Target, interleukin-4 from Cyprinoidei: MGINMQPSMRTFLLLALTLVAVNGSKPKVEKILLMETIENVDKILQDRSERSEKILNQFVTDTFPSGSCSKETLCRAAMVLKSTHLNQTVLHRNLYAYAIYTGHQNCSVPASVKHPMKEFLTKIKKCCQLRNNVHVK

Starting design, a 68-residue minibinder: SLTIAEQATILLKELAAVKAATTDKSKIIKATEETLAEMDKIDEENGHNSPNLGITMAILKVFKGDLQ

In silico complex, binder last:
């Protein structure tokens, strides 16, 4: 029997349908995505390669004005990373996955001051940690 | 191409067949992990970075944690 469907779509639907029947998993999935994003940031910040240092010194738009932290600011952060050398990383995938999973997509990024990528990634991590603390269970 | 509803119907039939062939949840988890790893490699080869793959991997991790 030949089913003419892309393997990636079939696998996503199979897993999603199987786990939706488990009920009540949404907060746990959000927590995993936030935890993975924090780990991804840490790995990039710990990388001492010449390429990594060049990336970390680039300037990017700050999406966390006055230390703001929300699902929207994280979605904006994902959009900023999409236009950088970090667009093909697990960090970008997990951060954008969190945004989509929490109902935010293609967020517009207002003009704002720019700062080094290293500082931006630190703010992403801090925001993910703050949101993880909201998910006590 | 198929609609999301049609794809879901096909996958439900395939899931039912897998469950009929095995009741071992560890085998289902292992097969799913291997499939996701192949999809991750295909994304990398094609310059894709799908957020849906990230969501699916996170869902699997929750499912695995509930089994332990």
């Amino acid at each position: 029997m030949g089913i003419n469907m892309q393997p990636s779509m079939r696998t996503f639907l199979l897993l999603a349908l199987t786990l939706v029947a488990v009920n009540g998993s949404k907060p746990k999935v959000e927590k995993i995505l936030l935890m993975e994003t924090i780990e991804n940031v840490d790995k990039i910040l710990q990388d001492r390669s010449e390429r990594s240092e060049k990336i970390l010194n680039q300037f990017v738009t700050d999406t966390f004005p006055s230390g703001s932290c929300s699902k929207e600011t994280l979605c904006r952060a994902a959009m900023v990373l999409k236009s950088t050398h970090l667009n093909q990383t697990v960090l970008h995938r997990n951060l954008y996955a969190y945004a989509i999973y929490t109902g935010h997509q293609n967020c517009s990024v207002p003009a704002s001051v720019k700062h080094p990528m290293k500082e931006f990634l630190t703010k992403i991590k801090k925001c993910c940690q703050l949101r993880n603390n909201v998910h006590v269970k | 191409s198929l609609t999301i509803a049609e794809q879901a119907t096909i996958l439900l039939k395939e899931l039912a067949a897998v469950k009929a062939a095995t009741t071992d949840k560890s085998k289902i988890i292992k097969a799913t992990e291997e499939t996701l790893a192949e999809m991750d490699k295909i994304d990398e080869e094609n310059g894709h970075n799908s957020p849906n793959l990230g969501i699916t991997m996170a869902i699997l991790k929750v499912f695995k944690g509930d089994l332990q």

The site spans two helical stretches of the target, K28 to E36 and V90 to Y101, and the loop from N87 to T89. The binder's third helix lays P51, I55, A58, I59 and V62 against a largely nonpolar surface there. Salt bridges join binder D40 to target R93, binder K61 to target E36, and binder D66 to target K28.

All structures and binding effects described here are computed, and none has been measured. Each variant makes one swap in the baseline, the best design up to that point.

## Serine at 49

What does N49S do in the loop before the binder's third helix? Predicted binding is weaker. N49 hydrogen-bonds to the backbone of target N87 and T89 and rests against target Q88 and R93, whereas the variant has no reliable placement. Serine may be too short to reach that backbone.

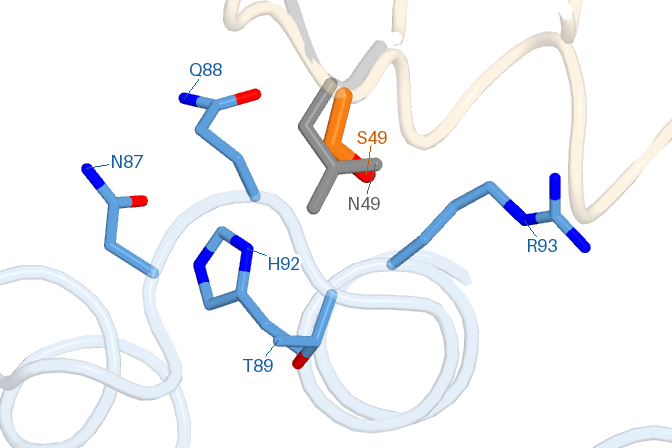
N49S, with the old side chain in gray, the new one in orange, and target N87, Q88, T89, H92 and R93 in blue. These views use one predicted model apiece and draw its polar contacts as dashes; only those that persist from model to model count as bonds in the text.

## Leucine at 55

How does I55L, in the third helix, fare? It ranks worse. Binder I55 sits against target A97, I100 and Y101, and with leucine the binding arrangement becomes uncertain. The two side chains match in size and are similarly nonpolar, so the patch probably distinguishes them by where they branch.

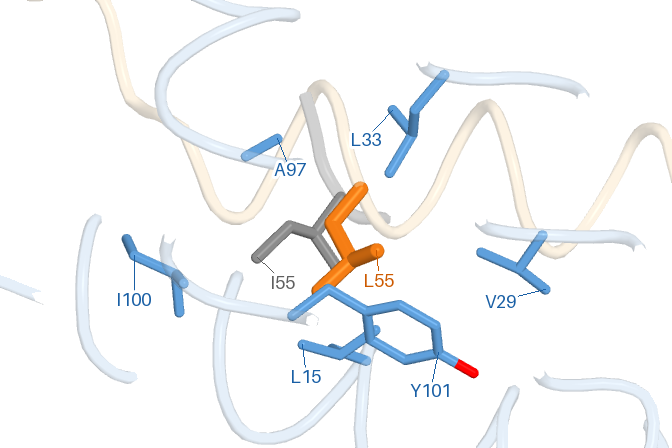
I55L among target V29, L33, A97, I100 and Y101.

## Threonine at 49

What happens with the loop swap N49T? It is predicted to diminish binding. No dependable complex emerges to show what replaces asparagine's hydrogen bonds to target N87 and T89. Threonine carries its hydroxyl close to the main chain and may, like serine, lack the reach.

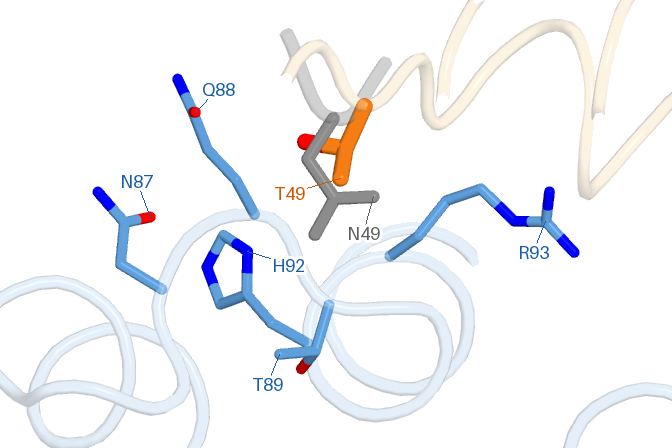
N49T beside target N87, Q88, T89 and R93.

## Histidine at 49

Where does N49H rank? Worse than the baseline. Histidine can donate and accept hydrogen bonds, but the variant cannot be placed with confidence. Its ring perhaps cannot meet the backbone of target N87 and T89 at the angles the amide does.

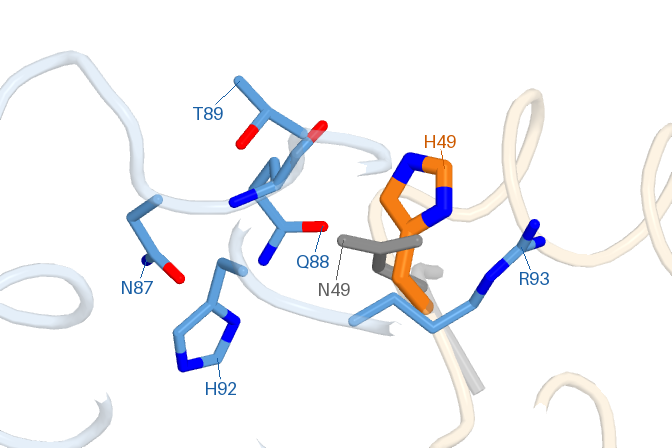
N49H with target N87, Q88, T89, H92 and R93.

## Tyrosine at 49

What is the effect of N49Y? The variant has weaker predicted binding, and its position on the target is unresolved. A large aromatic ring may fit poorly where asparagine tucks against target Q88 and R93.

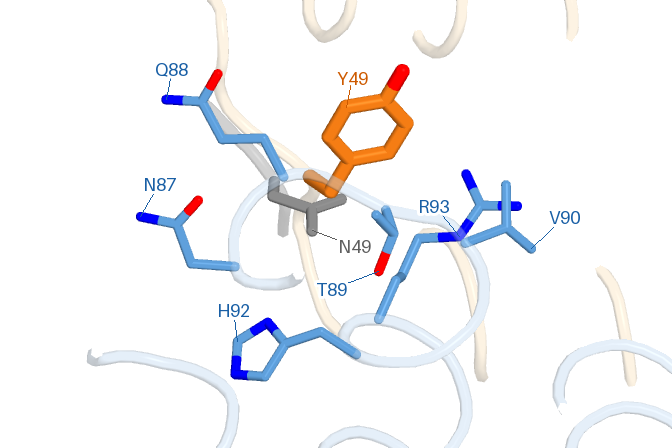
N49Y near target N87, Q88, T89, V90 and R93.

## Tyrosine at 35

Does T35Y, in the second helix, make a difference? The ranking is about the same, and the baseline stays. Binder T35 has no lasting contact with the target. Tyrosine only grazes target S8 as the binder shifts, which seems too little to matter.

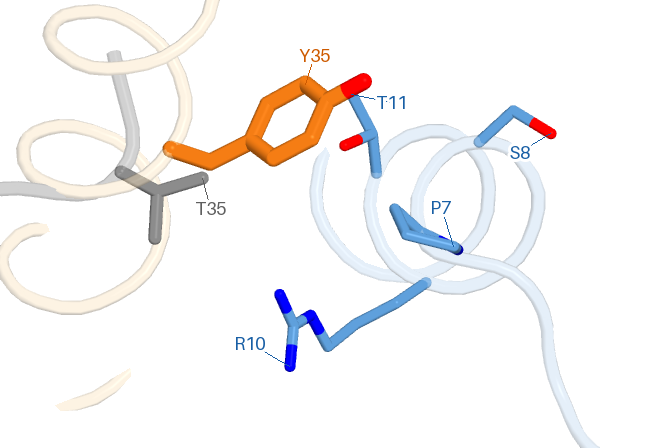
T35Y near target P7, S8, R10 and T11.

## Glutamine at 54

What follows from G54Q in the third helix? Predicted binding is far weaker. Binder G54 lightly brushes target L33, R93, N94 and A97, while the variant finds no convincing fit. Glycine probably lets the helices approach closely, leaving no room for glutamine. A residue with little contact can still matter for the space it leaves.

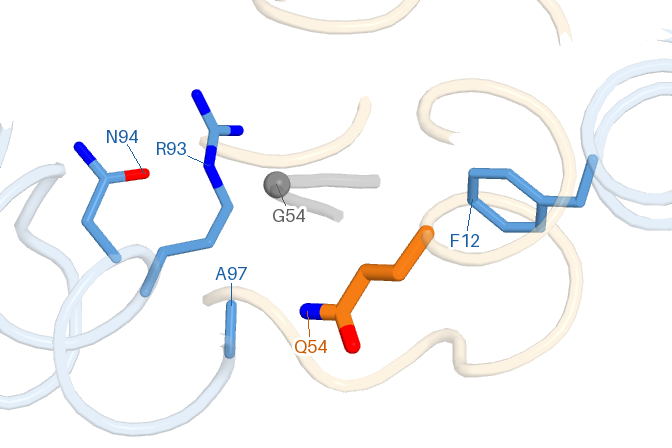
G54Q, with the variant laid onto the earlier design's pose, beside target F12, R93, N94 and A97.

## Isoleucine at 7

How does Q7I, in the first helix, compare? It ranks worse. Binder Q7 makes no consistent contact with the target and the variant's placement is uncertain, so the contacts do not explain the loss.

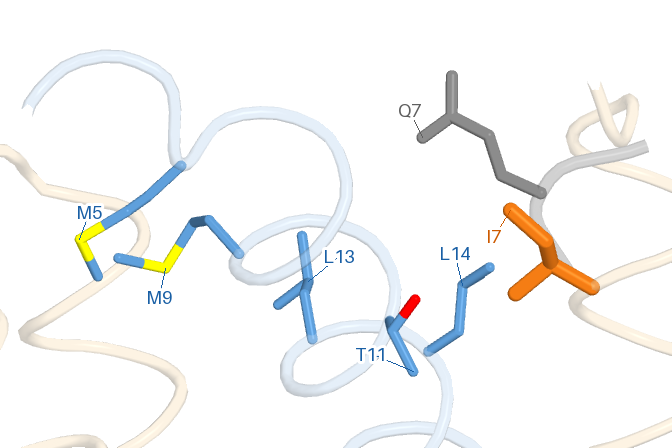
Q7I with target M5, M9, T11, L13 and L14.

## Glutamine at 49

What does the loop swap N49Q bring? Predicted binding is essentially unchanged, and the swap is not kept. The binder moves, and in place of asparagine's bonds to target N87 and T89, Q49 makes a backbone hydrogen bond with target Q88 and a hydrogen bond to target R93. It also lies against both residues and T89, while binder G47 loses its bond to Q88. The longer amide apparently recovers about as much as it gives up.

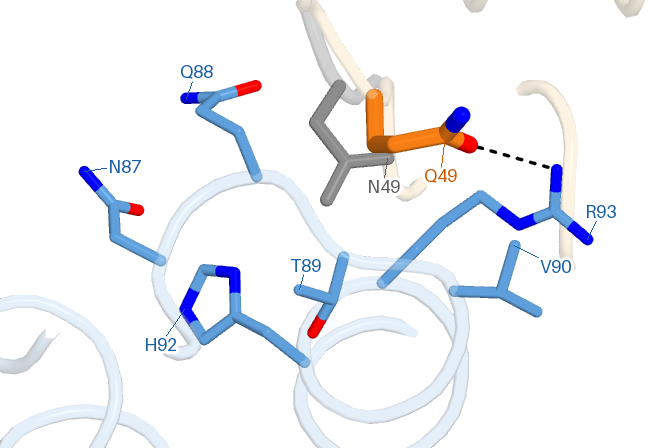
N49Q among target N87, Q88, T89, V90 and R93.

## Valine at 49

How does N49V turn out? This swap is predicted to diminish binding, and it yields no trustworthy arrangement. Valine's side chain cannot form asparagine's hydrogen bonds to target N87 and T89. Taken together, the swaps at 49 suggest that this baseline favors an amide there.

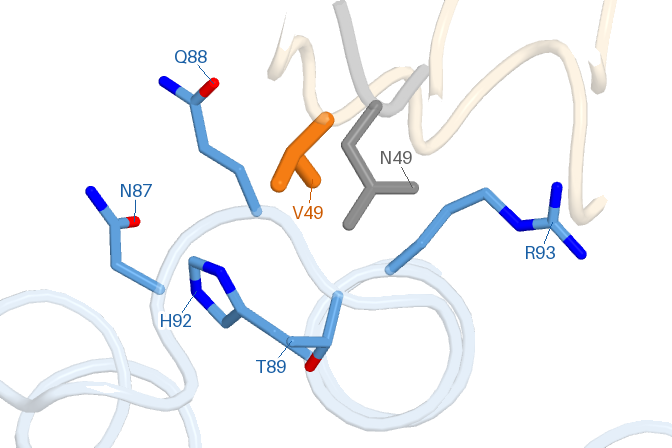
N49V next to target N87, Q88, T89 and R93.

## Glutamate at 58

What comes of A58E in the third helix? It ranks far worse. Binder A58 nestles against target I32 and L33, and the variant has no well-defined seat. Glutamate likely pushes both bulk and charge into a tight nonpolar spot, and nearby target E36 may repel it.

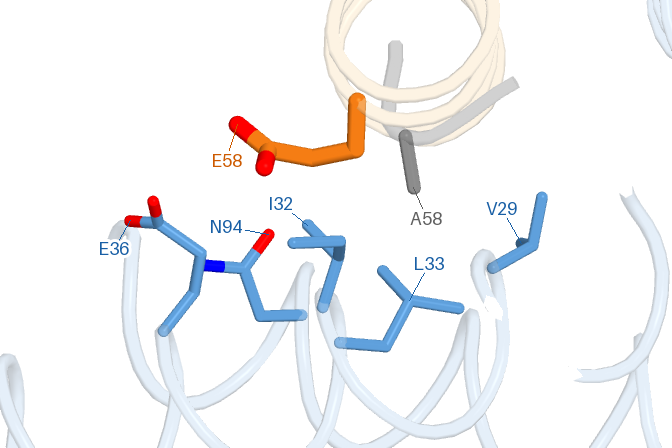
A58E with target V29, I32, L33, E36 and N94.

## Isoleucine at 53

How does L53I, in the third helix, fare? Predicted binding is stronger, and this variant becomes the baseline. Leucine and isoleucine both lean on target R93, so the contacts alone do not account for the gain. The binder does shift, and the different branching may let it settle more comfortably.

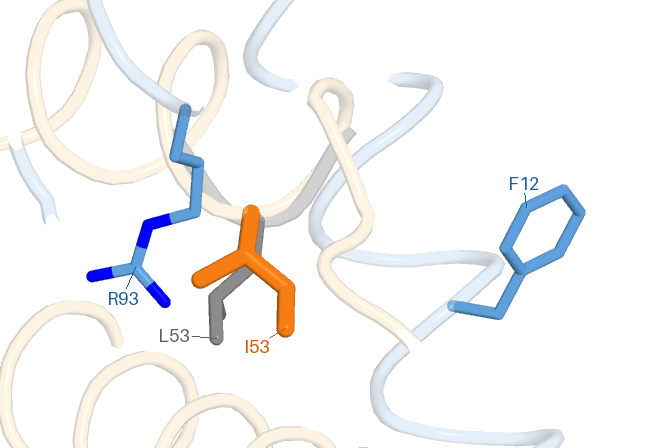
L53I beside target F12 and R93.

## Lysine at 47

What happens with the loop swap G47K? It is predicted to boost binding greatly, and it joins L53I in the baseline. Glycine's backbone hydrogen bond to target Q88 gives way to lysine packing against that residue, and the binder repositions. Binder A8 and L12 now meet target F12, and binder D43 meets target R93. Binder D40 loses its salt bridge to R93, and binder N49 its hydrogen bonds to target N87 and T89. The gain may owe more to this wider rearrangement than to lysine's own contact.

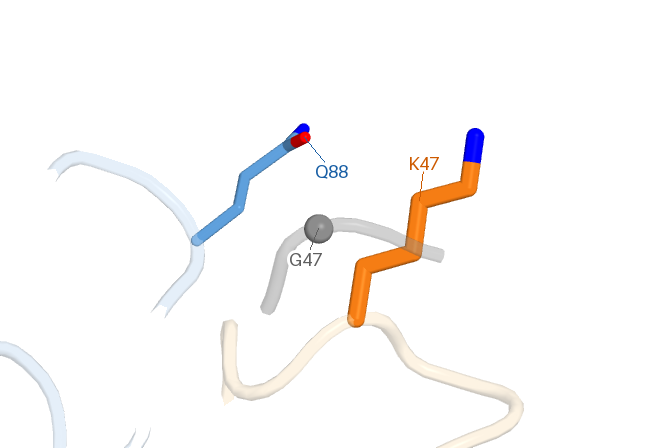
G47K and target Q88, with the old binder laid onto the new pose.

## Asparagine at 43

What does D43N do in the second helix? It makes predicted binding far weaker. In the current baseline, D43 both presses against target R93 and forms a salt bridge with it, while the variant cannot be reliably positioned. Asparagine is nearly the same size but neutral, which points to the lost charge as the cause.

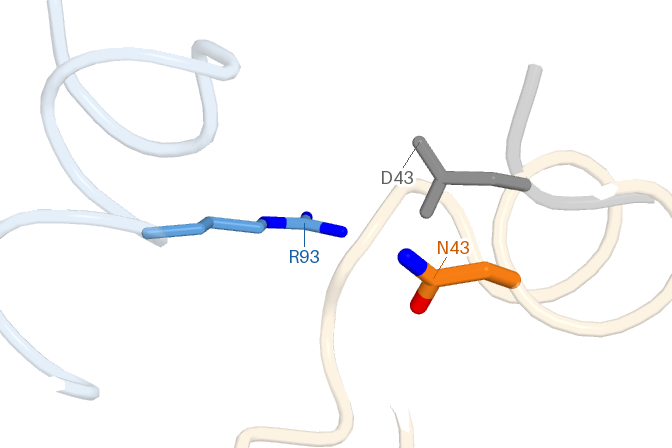
D43N beside target R93.

## Lysine at 59

Where does I59K, in the third helix, rank? Better, and it is carried forward with L53I and G47K. Binder I59 by now touches target A16, L17, V20 and V29, of which lysine keeps only V29. Its long hydrocarbon stem may preserve that packing while the charged tip reaches water, but the reduced contact leaves the improvement unexplained.

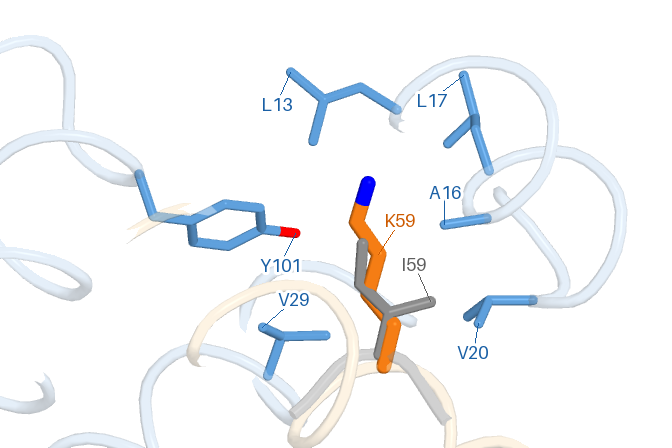
I59K among target A16, L17, V20, V29 and Y101.

## Serine at 49 on the current baseline

What does N49S do now? The ranking hardly moves, and the baseline keeps asparagine. N49 now only skims target N87 and Q88, and serine makes no persistent contact. The same swap ranks worse in the starting design, presumably because there it removes hydrogen bonds that this baseline has already given up.

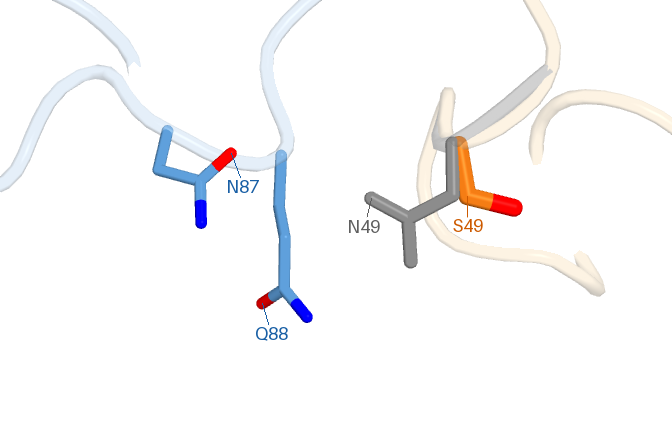
N49S near target N87 and Q88.

## Glutamate at 47

What is the effect of the loop swap K47E? Predicted binding is weaker, so lysine stays. Glutamate forms a hydrogen bond to target Q88 but lacks lysine's packing against it. The lost packing, the negative charge or both could be responsible.

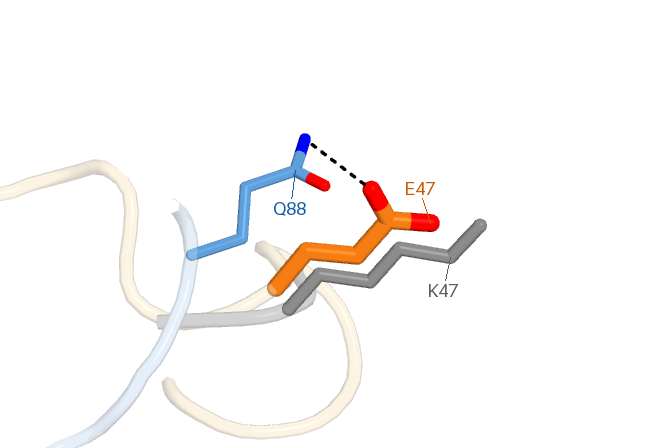
K47E next to target Q88.

## Glutamine at 47

How does K47Q compare? It ranks about level with the baseline and is not adopted. Glutamine lies against target Q88 as lysine does, and also hydrogen-bonds to it. A positive charge therefore seems unnecessary here, and packing against Q88 looks like the useful shared feature.

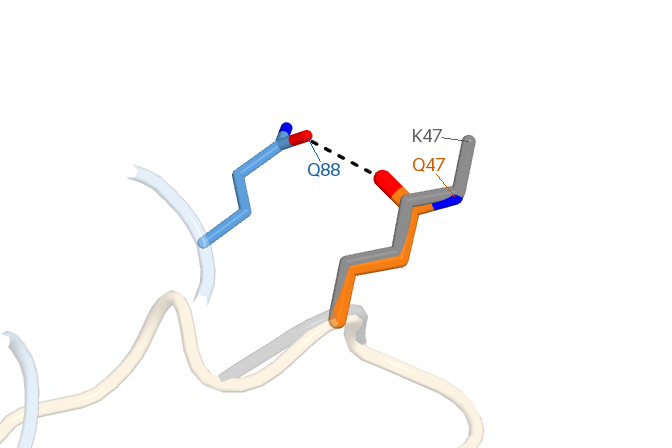
K47Q alongside target Q88.

## What the target wants

Which design comes out best overall? The one carrying G47K, L53I and I59K, which ranks far better than the start and has a confidently predicted interface.

Its sequence: SLTIAEQATILLKELAAVKAATTDKSKIIKATEETLAEMDKIDEENKHNSPNIGITMAKLKVFKGDLQ

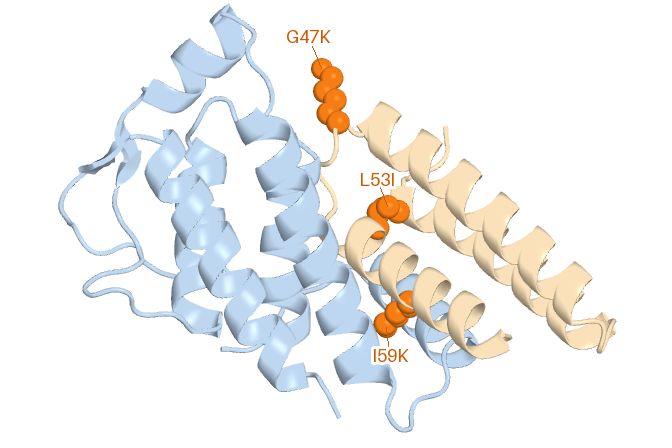
The whole final complex, with the target in pale blue, the binder in pale orange and the side chains that differ from the start as orange spheres.

What do the predictions favor? At the center, they favor a closely fitted helix. Binder P51 and I55 cover the target patch of Y96, A97, I100 and Y101, with isoleucine preferred to leucine at 55. Small residues suit binder positions 54 and 58, the latter facing target I32 and L33. Binder V62 and K59 rest on target V29, and lysine ranks above isoleucine at 59. Isoleucine is preferred to leucine at 53, although it is not among the main final contacts.

Around that center, they favor complementary charges and a loop that lies against the target. Binder D43 pairs with target R93 and appears to need its negative charge. Binder K61 and D66 pair with target E36 and K28, and binder H48 contacts target Q88, T89, V90 and R93, though no swap tests these three positions. At binder position 47, lysine or glutamine supplies a long side chain to lie against target Q88.

The predictions argue against bulk at 54, bulk with charge at 58, neutralizing D43 and glutamate at 47. They favor an amide at 49 only while that residue hydrogen-bonds to the target loop, so a position's preferences are worth checking again whenever the binder shifts.